Student: The target is a surface-adhesin protein E-like domain-containing protein from Pseudomonadota.

Target sequence: MLCAVVLCVAAAAGGQPAAADGWFTLTGDRAETSKNLIEILPEPIGVDQRVLLDLRVSRDRERTSFRGQKYRSYYAKAVVDCTARRAWYLHLSYYAQPHWAGNVIAKEEYKEGEAEVRFKDMASEWSQRMVSAACKVRKLSG

Starting nanobody: QVQLVESGGGLVQVGGSLRLSCVVSGSDLSNDPVGWYRQAPGKRREMVADIFILGSTYYAGSVKGRFTISRDNAKKTSYLQMNNVKPEDTGVYYCRLGFFQPYWGQGTQVTVSS

Here is the predicted structure of the unmutated complex.
């Protein structure tokens, strides 16, 4: 079999960032609901070294939000301050199932400065890696 | 069925003002963030302004200080007040409801003439 065929299959098979919906996988595996998954869709707004970030997270087990909402996964809008290298949740939609399956079961909103984006019980570096990726990556206007 | 209808677009002179409206039907405006986006010919759709459920607002750097997003939940309407418009503000303006699975309007054309 030609080497190019193997490369094309391997390139198409897994960790390639060619998702049609534009989401970039920071960590995890879309085929695996029992592990943590973090994906981002950067939408640079160019304001004061700030980026509005679409963030979606599927946790390896049920978690409890800062306000007591039990969830398994969530979608969020966050603001990233690229100078301070901090990110803050603005709006979250929570799901009872992994991978954002089913219906939204709750929504929470925060002001900048209230709910810092940190991934509790994951390596602490992931929030900084998210910030780095968001500040380097620009979403193409749709 | 959720439907968003933008209006208020048209021709405006450089330095002038224009107010866009987005009327939402089939949903409760108060339960979701609202945004305004724009697309100029040959360019990608870009964020202009967002207003969140609690009232926080975010603006693209190119419009901050000139544009103001607001909403009236009782009238199910969002507004974009455009002041001191510039030629680069020309484009089709879209309103958006929600973030993850958003609803979009059909757009209203704004043309800034010198």

Every structure and outcome here is computed, not measured in an assay.

Numbering each chain sequentially, binder Asn31 in CDR1 makes a backbone hydrogen bond to target Lys107. What does N31D do?

Tutor: Predicted binding is about the same, so the starting design remains our template. Asp31 keeps the bond, which probably depends little on the side chain.

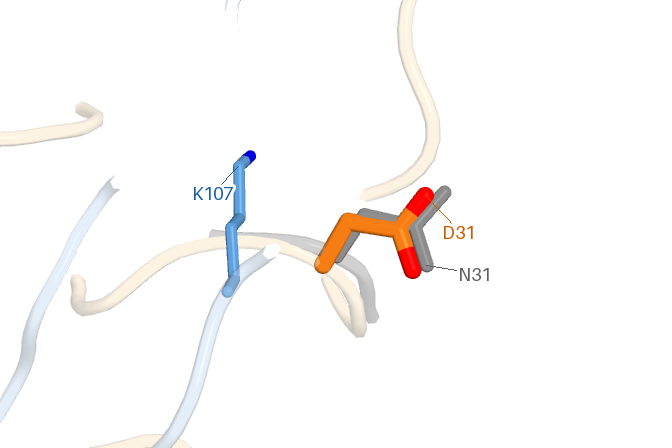
N31D beside target Lys107, with the old side chain gray, the new one orange and the target residue blue. Here and below, any dashes link polar atoms that lie close in one sampled model; the text goes by what most predictions agree on, which may be fewer bonds.

Student: In CDR2, Ile53 rests against target Glu109 and makes a backbone hydrogen bond to it. What about I53K?

Tutor: The mutation is predicted to be neutral, and the template stays. Lys53 retains both contacts but forms no salt bridge with the glutamate, which may be why the charge adds nothing.

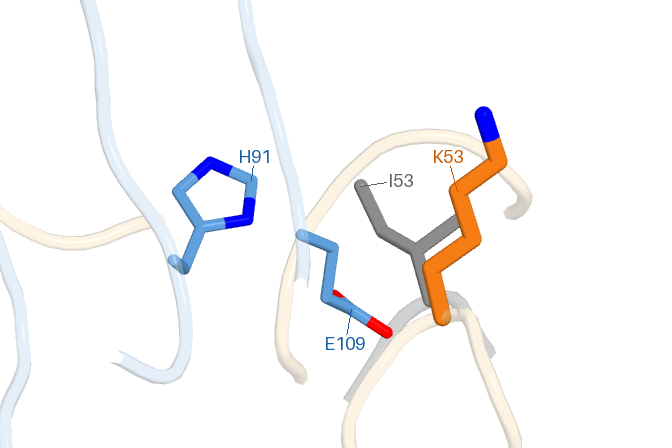
I53K with target His91 and Glu109.

Student: Tyr58 in CDR2 lies against target Leu52, Val79 and Leu90 and hydrogen-bonds to Glu112. What if Y58F removes its hydroxyl?

Tutor: That is predicted to destabilize the complex, so tyrosine stays. Phe58 keeps the hydrophobic contacts and adds target Arg50, but cannot bond to Glu112. The pose shifts, and binder Phe52 and Ile53 lose contacts with target Glu109. The hydroxyl may help position the loop.

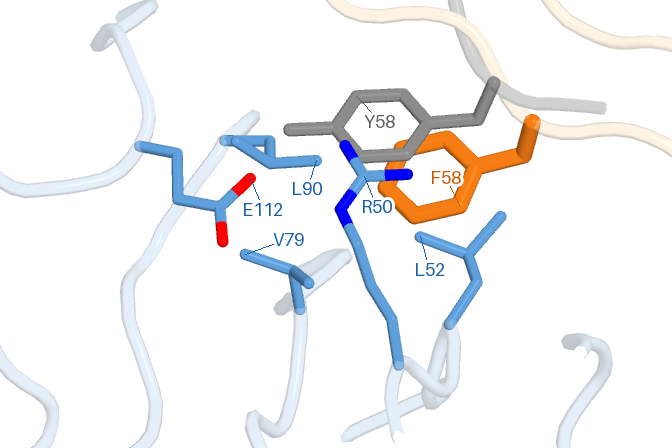
Y58F among target Arg50, Leu52, Val79, Leu90 and Glu112.

Student: Phe100 in CDR3 contacts target Tyr75. How does F100H fare?

Tutor: This variant is predicted to bind more tightly and becomes the template. His100 still meets target Tyr75, reaches the target's Trp100 and hydrogen-bonds to its Tyr95. These aromatic neighbors seem to suit a ring that also offers a polar atom.

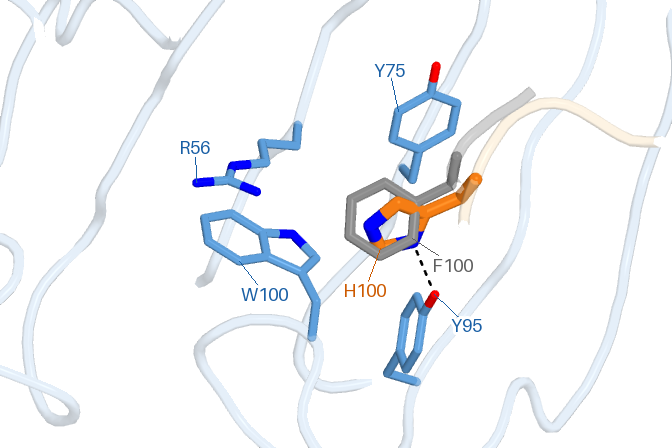
F100H with target Arg56, Tyr75, Tyr95 and Trp100.

Student: Phe52 in CDR2 sits against target Lys77, Leu90, His91 and Glu109. What happens with F52W?

Tutor: A large predicted loss, so we keep phenylalanine. Trp52 reaches target Leu52 but gives up His91 and Glu109, and binder Pro33 also leaves that histidine. The larger ring probably cannot settle into the same space.

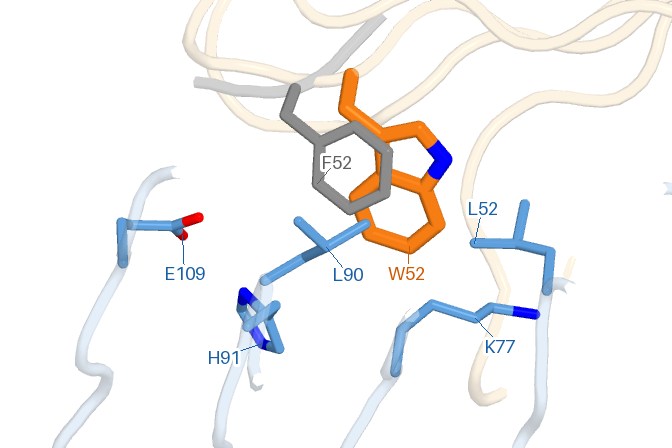
F52W among target Leu52, Lys77, Leu90, His91 and Glu109.

Student: Gln101 in CDR3 has no consistent contact with the target. What does Q101G do?

Tutor: It is predicted to stabilize the complex and is carried forward. Gly101 only grazes target Asp21 and Trp23, but the binder shifts. Its Met47 and Asp50 now meet target Leu52, its Pro33 moves from target His91 to Lys77, and CDR1 loses a hydrogen bond and a salt bridge to target Lys107. Glycine's small size or flexibility may allow a better overall fit.

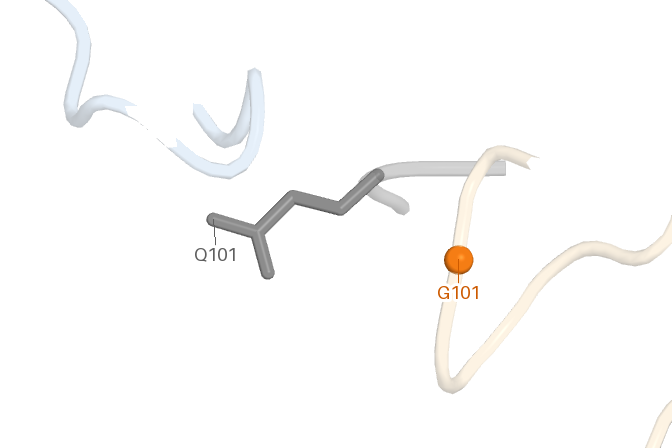
Q101G, with the old binder laid onto the new pose and no target residue close enough to draw.

Student: In this template, binder Phe52 touches target Lys77, Leu90 and His91. What about F52H?

Tutor: The variant is predicted to bind far more weakly and is set aside. His52 touches and hydrogen-bonds to target His91 but loses the other two. The pose shifts, and binder Ile53 and Leu54 lose their backbone bonds to target Glu109. A smaller, polar ring likely covers this partly hydrophobic surface poorly.

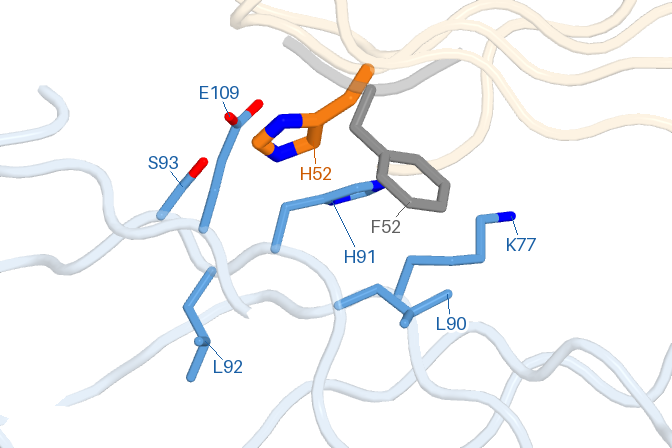
F52H with target Lys77, Leu90, His91 and Glu109 among the residues drawn.

Student: Gly55 in CDR2 just brushes target Glu109. How does G55I turn out?

Tutor: It is predicted to destabilize the complex greatly, so glycine stays. Ile55 makes a backbone hydrogen bond to target Glu109, and binder His100 picks up its bond to target Tyr95 again, so the contacts don't explain the loss. Perhaps the turn needs a backbone shape that favors glycine.

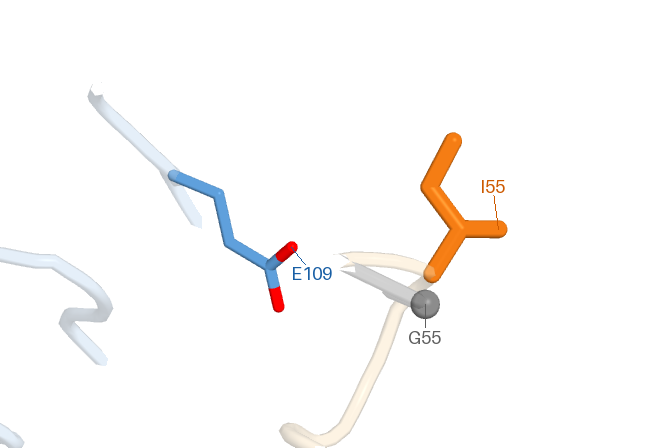
G55I beside target Glu109.

Student: Asp50 in CDR2 touches target Leu52 and forms a salt bridge with Lys77. What follows from D50R?

Tutor: The predicted loss is large, and the template is unchanged. The binder can no longer be placed reliably, so there are no new contacts to read. Plausibly, a long, positive side chain turns attraction to the lysine into repulsion.

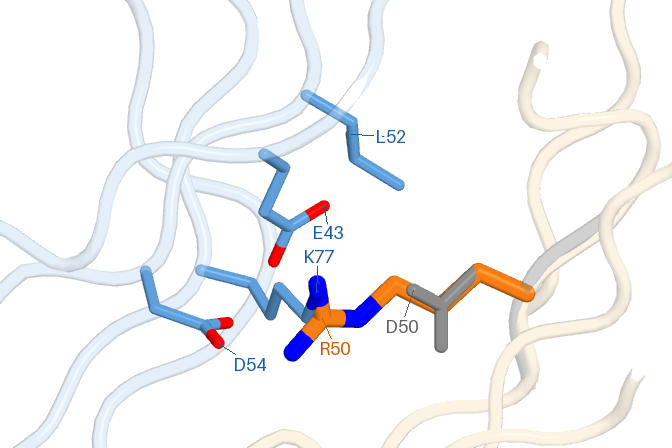
D50R laid onto the template's pose, with target Glu43, Leu52, Asp54 and Lys77.

Student: One variant combines S30L, D50G, Y58R and R96Y. Ser30 in CDR1 grazes target Lys107, binder Asp50 pairs with target Lys77, and binder Tyr58 covers target Leu52, Val79 and Leu90. Arg96 in CDR3 forms salt bridges with target Glu43 and Asp54, while lying near the like-charged Lys77. What is the result?

Tutor: Much weaker predicted binding, so none is kept. No dependable pose emerges. Removing salt bridges and putting a charge on a hydrophobic patch could both hurt, but their shares cannot be separated.

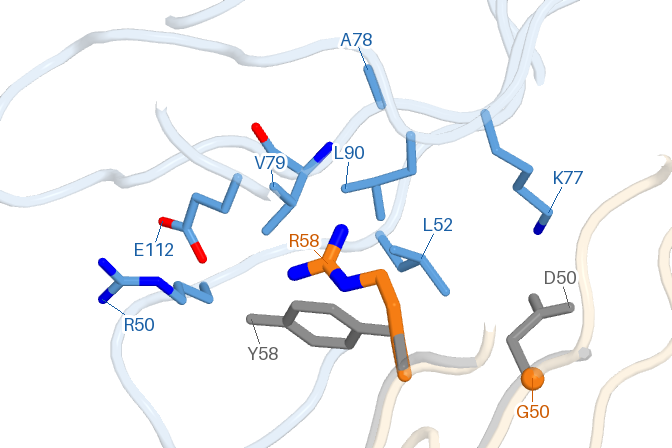
Y58R and D50G laid onto the template's pose, with target residues including Leu52, Lys77, Val79 and Leu90.

Student: Binder Ile53 now contacts target His91 and Lys107, with a backbone bond to Glu109. What does I53H do?

Tutor: It brings a large predicted loss and is dropped. His53 keeps target Lys107 and Glu109 but leaves His91. Some contacts form elsewhere, yet binder Asp50 and Tyr58 both come off target Leu52. The flat, polar ring may sit badly here and disturb neighboring packing.

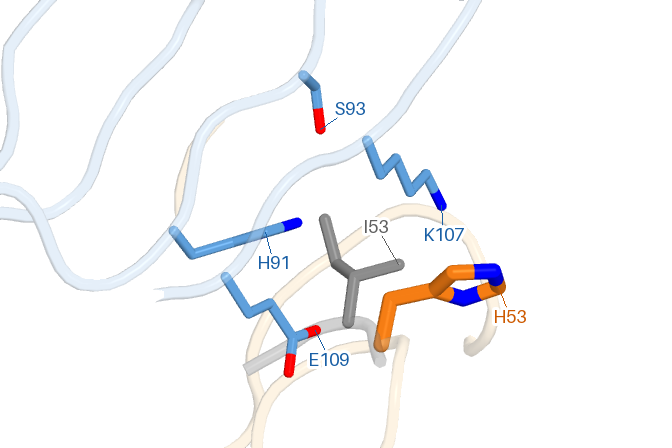
I53H with target His91, Ser93, Lys107 and Glu109.

Student: What about L54I, G55N, Y58F and G98N together? Binder Leu54 touches target Lys107 and Glu109, with a backbone bond to the latter, which binder Gly55 also skims. Binder Tyr58 covers the hydrophobic patch, and Gly98 in CDR3 lightly touches target Leu41 and Asp54.

Tutor: The set is predicted to destabilize the complex severely, so the template stands. In a shifted pose, Ile54 retains only target Lys107, and Phe58 only target Leu90. Asn55 has no lasting contact, and Asn98 only glancing ones. Y58F and another replacement of Gly55 are each unfavorable alone, so both positions are suspects, though neither is isolated here.

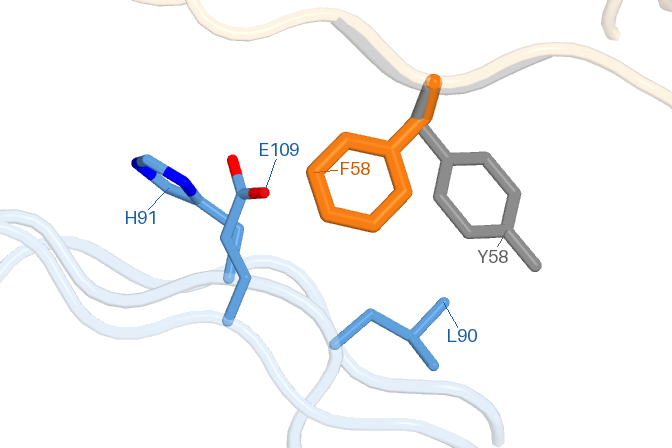
Y58F with target Leu90, His91 and Glu109, the old binder laid onto the new pose.

Student: F52Y adds a hydroxyl to the binder ring lying against target Lys77, Leu90 and His91. How does it compare?

Tutor: It is predicted to bind more weakly, and Phe52 stays. Tyr52 keeps the same partners, and binder Tyr58 regains its bond to target Glu112, so the contacts offer no explanation. Burying an unpaired hydroxyl is one possible cost.

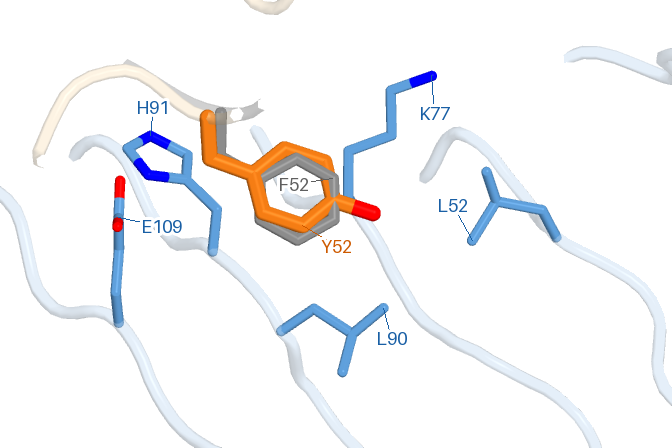
F52Y among target Leu52, Lys77, Leu90, His91 and Glu109.

Student: Another variant combines S30D, I53P, S56G and G98T. Binder Ser30 grazes target Lys107, while binder Ile53 contacts target His91, Lys107 and Glu109. Ser56 in CDR2 touches that glutamate and bonds to it through backbone and side chain, and binder Gly98 skims target Leu41 and Asp54. What happens?

Tutor: Together they give a predicted gain and form the new template. Asp30 makes a backbone bond to target Lys107, Pro53 keeps only target His91, and Gly56 retains the backbone bond to target Glu109. Thr98 settles against target Leu41 and Asp54, hydrogen-bonding to the latter. Binder Asn31 also gains target Val104 and Lys107, binder Phe52 regains target Glu109, and binder Arg96 is no longer close to target Lys77. Threonine may fill a gap while proline stiffens CDR2, but no single mutation can take the credit.

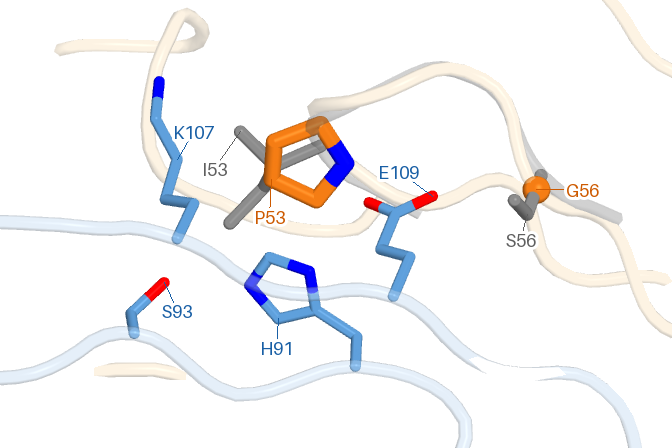
I53P and S56G with target His91, Ser93, Lys107 and Glu109.

Student: And D30E, D50N, G56R and P102E together? Binder Asp30 and Gly56 make backbone bonds to target Lys107 and Glu109 respectively. Binder Asp50 meets target Leu52 and Lys77, and Pro102 in CDR3 rests on target Leu41.

Tutor: Predicted binding is far weaker, so we retain the template. The variant has no trustworthy pose. Neutralizing the lysine's partner and placing a charge against a leucine are plausible causes, though any of the mutations could contribute.

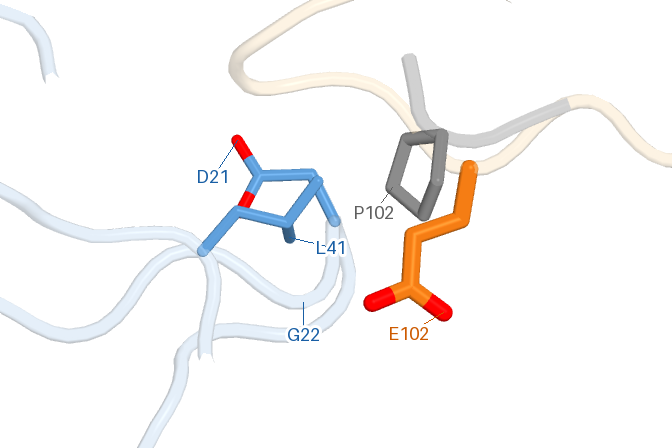
P102E laid onto the template's pose, with target Asp21, Gly22 and Leu41.

Student: Pro33 in CDR1 leans on target Lys77. What does P33T do?

Tutor: It is predicted to destabilize the complex greatly, so proline stays. Thr33 merely brushes target His91. Binder Asp50 loses target Leu52, binder Thr98 loses target Leu41, and binder Arg96 loses its salt bridge to target Glu43 and again lies near Lys77. Such scattered effects suggest that proline helps hold the surrounding loops in place.

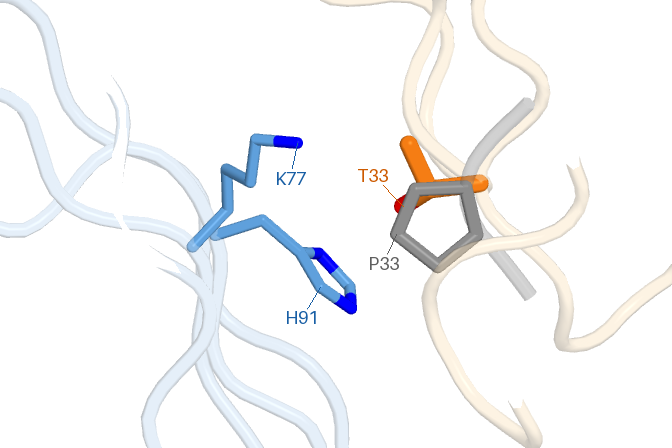
P33T with target Lys77 and His91.

Student: Which design is best overall?

Tutor: The one carrying S30D, I53P, S56G, G98T, F100H and Q101G. It is predicted to bind far more tightly than the starting nanobody, with a confidently modelled interface.

Final sequence: QVQLVESGGGLVQVGGSLRLSCVVSGSDLDNDPVGWYRQAPGKRREMVADIFPLGGTYYAGSVKGRFTISRDNAKKTSYLQMNNVKPEDTGVYYCRLTFHGPYWGQGTQVTVSS

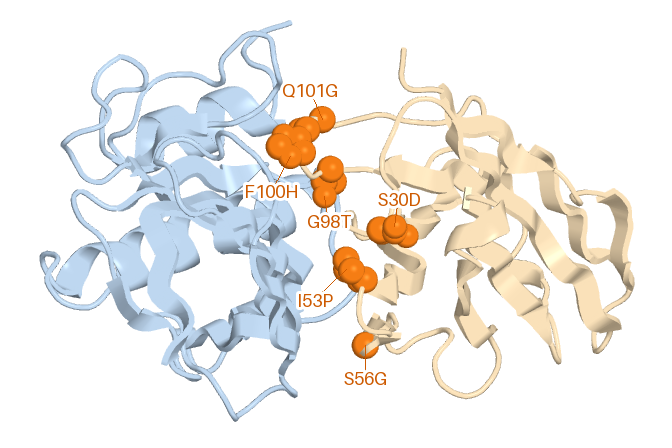
The whole final complex, with the target pale blue, the binder pale orange and the side chains that differ from the start as orange spheres.

Student: What does this target want from a binder?

Tutor: In CDR2, the predictions favor a negative Asp50 facing target Lys77, Phe52 against target Lys77, Leu90 and His91, and Tyr58 over target Leu52, Val79 and Leu90. Binder Leu54 and Gly56 hold target Glu109 through backbone bonds, with glycine preferred between them. In CDR1, Pro33 is favored against target Lys77.

In CDR3, the favored design pairs Arg96 with target Glu43, Thr98 with target Asp54, and Phe99 with the surface around target Tyr75, though none of these is tested alone. The clearest support is for a hydrogen-bonding ring at binder position 100 and glycine at 101, which ends up making a backbone bond to target Trp23.

On the binder, the predictions argue against a positive charge at 50, larger or more polar rings at 52, histidine at 53, a bulky branched residue at 55, threonine at 33 and removing the hydroxyl at 58.